Designing a minibinder against a bacterial aspartyl-tRNA amidotransferase

The chemical problem at this site was to cover a greasy surface with charges scattered through it. The target, an aspartyl-tRNA amidotransferase from candidate-phyla bacteria, or possibly one domain of it, presented methionines and other nonpolar side chains right beside lysines and arginines. A binder had to shield the former from water without stranding the latter.

Target sequence: MQKQRHTNNITPSPMTLQEQLQADMITAMKAKDAERVRVLRNAMSALKNVQIEKGDAFTDDDALASVASQVKQLKDAMTDFQAGGRDDLVAQNMADVAILEAYLPEQLADDVLEKIVAETLTEVGATSPQDMGKAMGAVMKKVQGQADGTRVKDAVMKHLQ

Starting binder sequence: SSEEEISDDEVYIAALKVIDKLVDEILEEMLEEAESESEAEAAINLIQQVENGPAFIELMLDLMDDIEDVKDEEELKEVMKKHKKKLKKLVKKQ

The starting binder was a helical protein of 94 residues. Its first and third helices lay against a nonpolar patch formed by the target's M25, I26, M29, A34 and V37, while its acidic residues paired with the target's K30, K32 and R41. Every structure and outcome here was computed, and no affinity was measured. Each step mutated the best design so far, initially the starting binder, and was judged against it.

Step 1. D9Y + D20E + I57F was predicted to weaken binding. On the binder's first helix, D9 and D20 had formed salt bridges with target K30 and R41, while I57, on the third, had rested against target A34, V37 and R38. The variant could not be placed reliably, so its contacts were unknown. Losing a charge, lengthening an acid or crowding the patch with a ring could each have contributed.

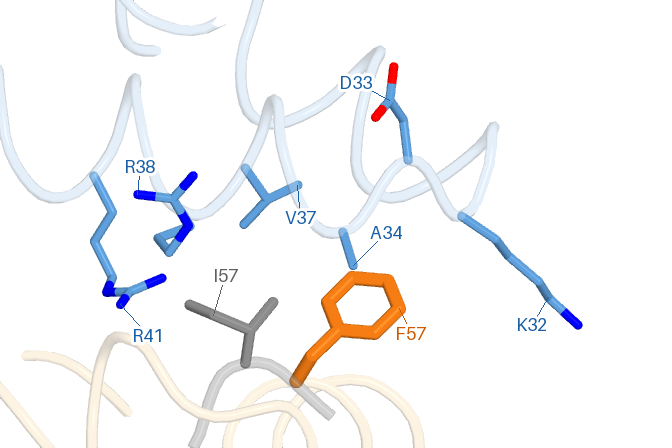
Binder I57F near target A34, V37 and R38, with the old side chain gray, the new one orange and target residues blue. Only one of the repeated predictions is pictured each time, with dashes for its possible hydrogen bonds; the text counts only contacts that most of the models share.

Step 2. L61F + D69E brought a large predicted gain. On the third helix, leucine 61 had reached only target M29, whereas phenylalanine spanned M29, K32, A34 and V37. Binder M60 also gained target M29 and V37, and binder D9 gained target I26. Position 69 had no lasting contact with either acid. A broad ring covering more nonpolar surface was the likelier explanation, although the mutations were not separated. Both were carried forward.

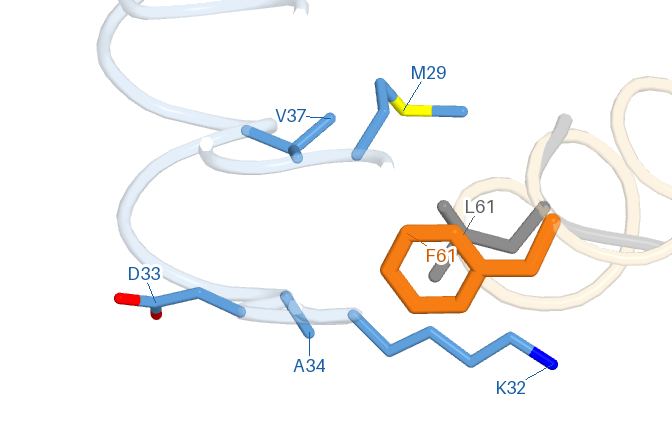
Binder L61F among target M29, K32, A34 and V37.

Step 3. Y12W + I19F + M64I gave a much poorer predicted binder. On the first helix, tryptophan 12 met target I26, M29 and K30, just as tyrosine had, and position 19 still only grazed target R41. On the third, isoleucine 64 kept methionine's contact with target M29. Binder D9 slipped off target I26, but the contacts did little to explain so large a loss.

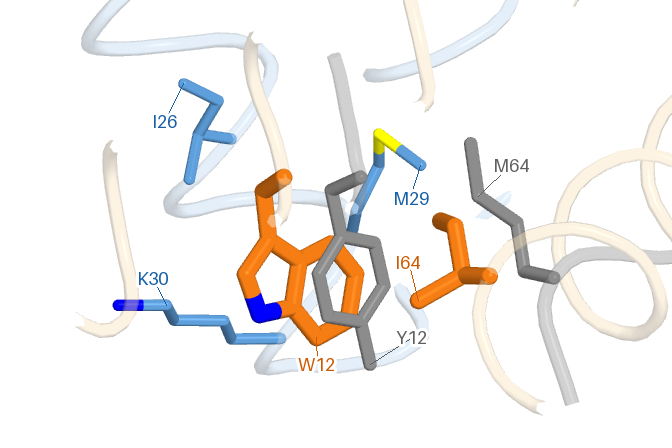
Binder Y12W and M64I beside target I26, M29 and K30.

Step 4. With I13L + V23K + E51D, predicted binding was sharply reduced. Binder I13 had leaned on target I26, V23 had brushed target R41, and E51, on the second helix, had formed a salt bridge with that arginine. No dependable arrangement emerged for the variant. Shortening the acid while placing a positive lysine nearby may have made the surroundings of R41 less hospitable.

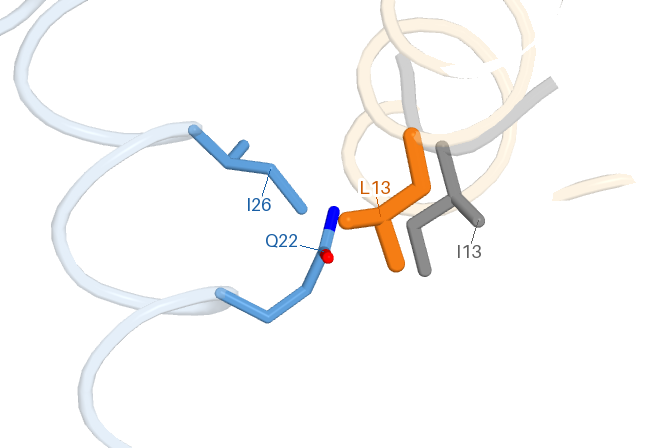
Binder I13L near target Q22 and I26, with the variant laid onto the earlier design's pose.

Step 5. I57V + M60Q produced a large predicted loss. The smaller valine 57 kept target A34 but no longer reached V37 or R38. One turn along the third helix, methionine 60 had lain against target M29, V37 and R41, whereas the polar glutamine only skimmed M25, V37 and R41. A new salt bridge between binder D24 and target K48 apparently could not make up for the thinner nonpolar cover.

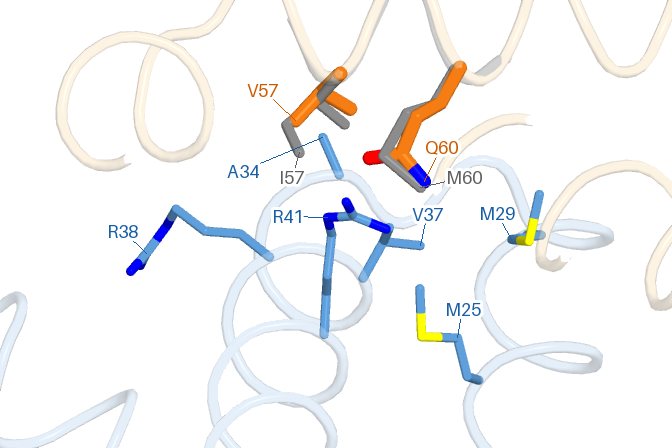
Binder I57V and M60Q facing target M29, A34, V37, R38 and R41.

Step 6. D8E + M60Q was predicted to weaken binding greatly. On the first helix, the longer glutamate 8 reached target K30, where aspartate had held no persistent contact. Glutamine 60 again made only glancing contacts, binder I57 lost target V37, and binder D9 lost target I26. An added contact at the edge seemed a poor exchange for loosening the middle.

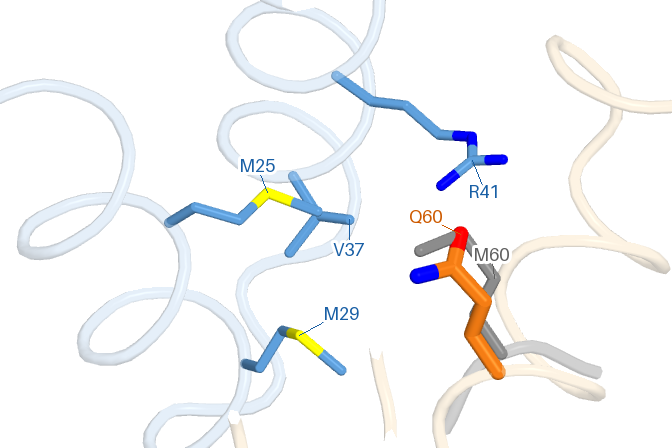
Binder M60Q near target M25, M29, V37 and R41.

Step 7. L16M + M60Q made a poorer predicted binder. On the first helix, leucine 16 had been touching target M25, and the flexible methionine extended this to Q22 and M29. Glutamine 60 remained loosely engaged, and binder I57 again lost target V37. The loss was milder than in the earlier M60Q variants, suggesting that methionine 16 offered some compensation.

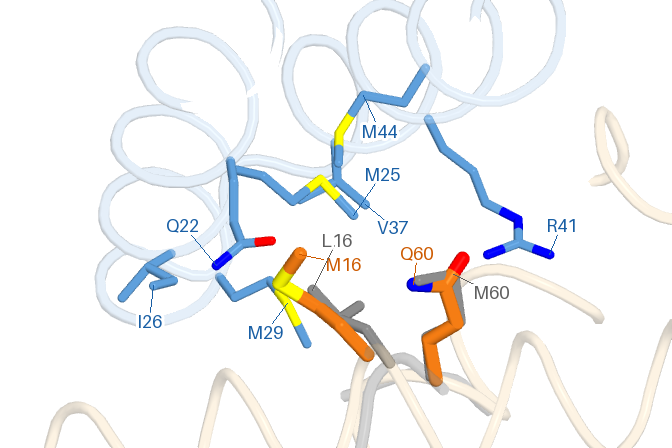
Binder L16M and M60Q with target Q22, M25, M29, V37 and R41.

Step 8. For L16F + I57N + M60L, the outcome was a large predicted loss. These binder positions had together covered target M25, M29, A34, V37, R38 and R41, and the variant's placement was too uncertain to show what survived. A rigid ring at 16, a polar amide at 57 and a branched chain at 60 might each have disturbed the fit.

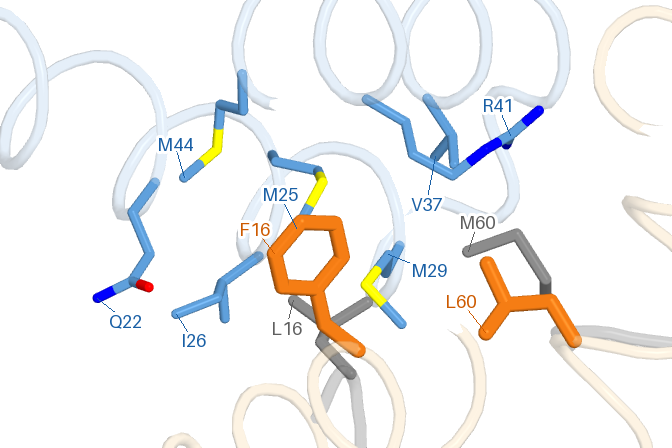
Binder L16F and M60L near target M25, M29, V37 and R41.

Step 9. E4A + I13A + M60Q left predicted binding much reduced. Binder position 4 stayed clear of the interface. Isoleucine 13 had nestled against target I26, but alanine only grazed it and Q22. Glutamine 60 now hydrogen-bonded to target R41, and the bridge from binder D24 to target K48 reappeared, while binder I57 lost target V37. Once again, polar contacts seemed unable to replace nonpolar ones.

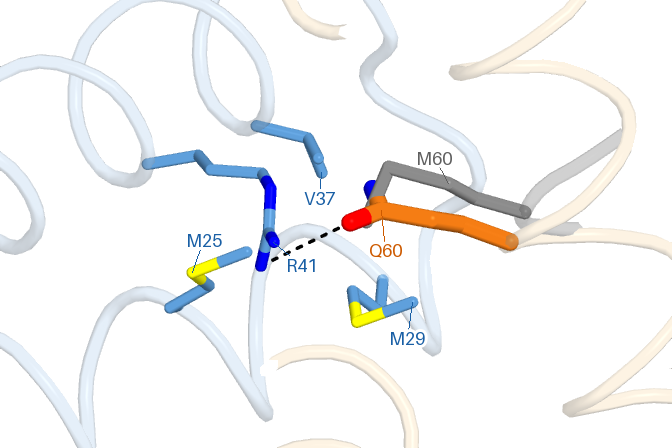
Binder M60Q beside target M25, M29, V37 and R41.

Step 10. E51Q + M60Q was a far poorer predicted binder. Both glutamines hydrogen-bonded to target R41, and position 51 also made a backbone hydrogen bond with it. But the E51 salt bridge was gone, along with that of binder D20 and methionine's nonpolar contacts. Neutral amides probably served the arginine less well than acids. Every M60Q variant had lost ground, though that mutation was never tested alone.

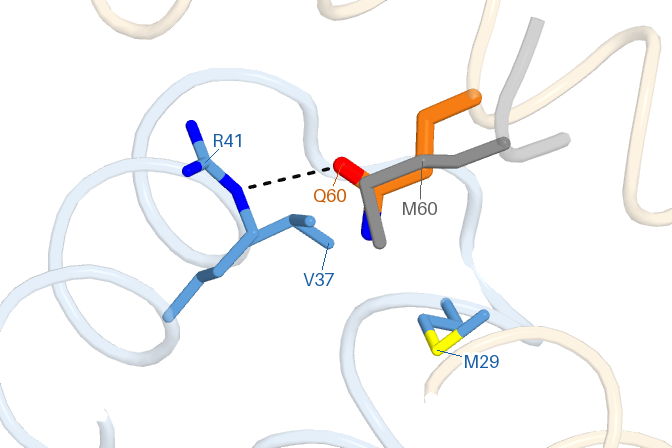
Binder M60Q with target M29, V37 and R41.

Step 11. E51V + N52F + F61I was predicted to weaken binding substantially. Valine 51 kept only a backbone hydrogen bond with target R41, and binder D20 lost its salt bridge too. Next door, phenylalanine 52 traded asparagine's hydrogen bond with target N42 for packing against N42 and S45. Isoleucine 61 retained only target K32 from the ring's footprint, and binder M60 lost target V37. Charge pairing and nonpolar cover suffered together, so the blame could not be divided.

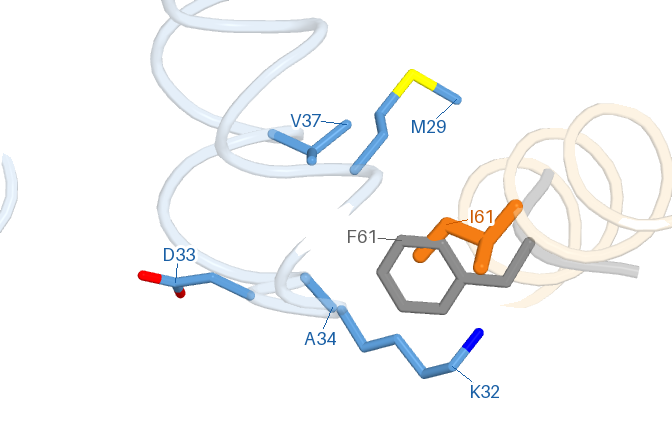
Binder F61I among target M29, K32, A34 and V37.

Step 12. With L16M + I44K + K81E, predicted binding was improved. Methionine 16 kept leucine's contact with target M25 and added M29, which binder M60 and F61 now relinquished. Binder positions 44 and 81, on the second and fourth helices, had no sustained target contact before or after. Methionine's reach was a plausible cause, consistent with step 7, but indirect effects of the charge changes remained possible. All three mutations entered the best design so far.

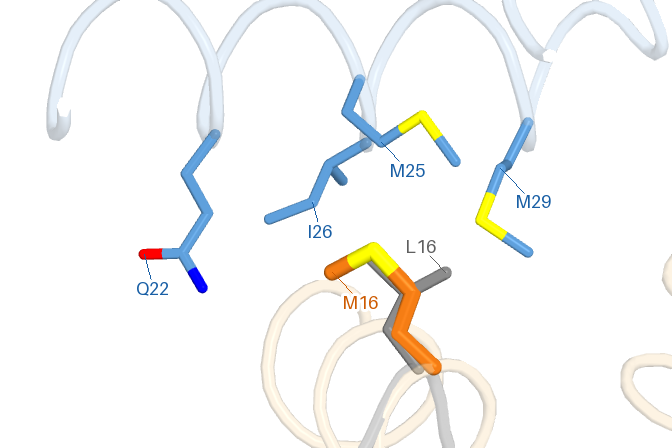
Binder L16M beside target Q22, M25, I26 and M29.

Step 13. Y12N + M16F led to a large predicted loss. Binder tyrosine 12 had stretched across target I26, M29 and K30, but the small, polar asparagine held only I26. Phenylalanine 16 preserved methionine's contacts with target M25 and M29, and binder F61 regained M29. The visible damage lay at position 12, although a less comfortable fit at 16 could not be excluded.

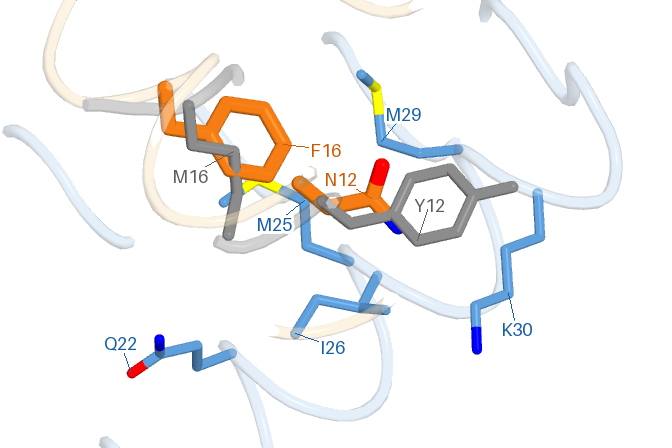
Binder M16F and Y12N facing target M25, I26, M29 and K30.

Step 14. M16G + E51Q yielded a poorer predicted binder. Glycine, which has no side chain and tends to destabilize helices, gave up methionine's contacts with target M25 and M29. Glutamine 51 replaced the salt bridge to target R41 with a hydrogen bond. Either change could have accounted for the loss.

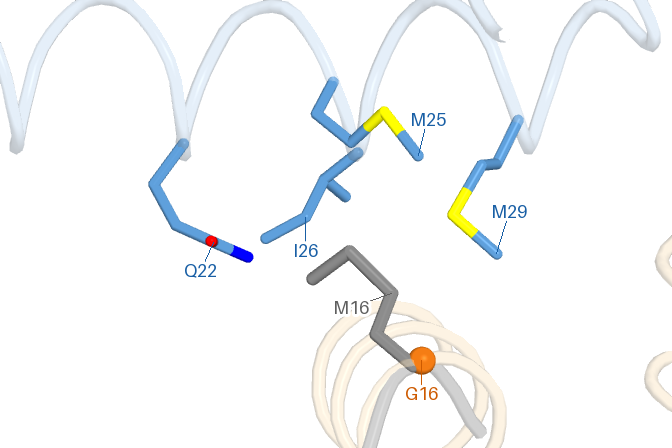
Binder M16G near target M25, I26 and M29.

Step 15. I19L + D20S + E51V reduced predicted binding greatly. Leucine 19 lost isoleucine's faint touch on target R41, serine 20 no longer engaged it, and valine 51 offered only a backbone hydrogen bond. Binder N52 also lost its hydrogen bond to target N42, and binder M60 lost target V37. Removing both of the arginine's acidic partners probably loosened the surrounding interface.

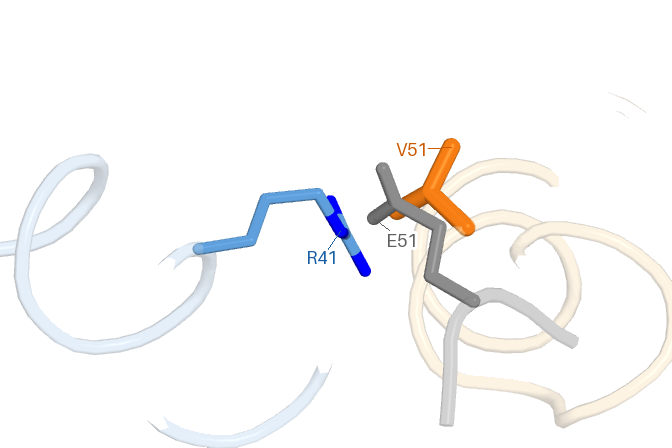
Binder E51V beside target R41.

The best design overall came from step 12 and carried L16M + I44K + L61F + D69E + K81E. It was a far better predicted binder than the start, with a confidently modelled interface.

Final binder sequence: SSEEEISDDEVYIAAMKVIDKLVDEILEEMLEEAESESEAEAAKNLIQQVENGPAFIELMFDLMDDIEEVKDEEELKEVMEKHKKKLKKLVKKQ

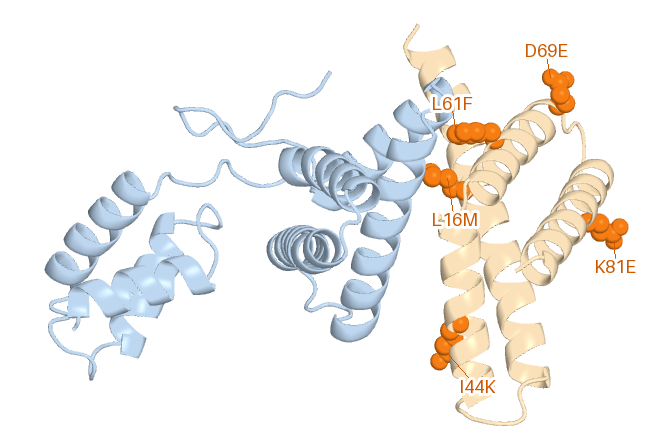
The final complex, with the target pale blue, the binder pale orange and side chains that differ from the start as orange spheres.

What the predictions favored, first, was broad nonpolar cover of the target's patch. On the binder's third helix, that meant phenylalanine at 61 over target K32, A34 and V37, isoleucine at 57 against A34, V37 and R38, and methionine at 60 against V37 and R41, with binder M64 covering target M29. On the first helix, it meant tyrosine at 12 across target I26, M29 and K30, isoleucine at 13 against I26, and flexible methionine at 16 over M25 and M29.

They also favored keeping acids beside target R41, at binder D20 and E51, while binder F56 lay against that arginine. Binder D9 and D65 paired with target K30 and K32, and binder N52 hydrogen-bonded to target N42. Positions 56 and 65 were never varied, and because mutations always came in groups, each preference remained an inference.

The predictions argued against small or polar replacements on the nonpolar face, especially glutamine at 60, against neutralizing the partners of R41, and against adding bulk that reached no new surface. They favored side chains that covered more of the patch while leaving its salt bridges intact.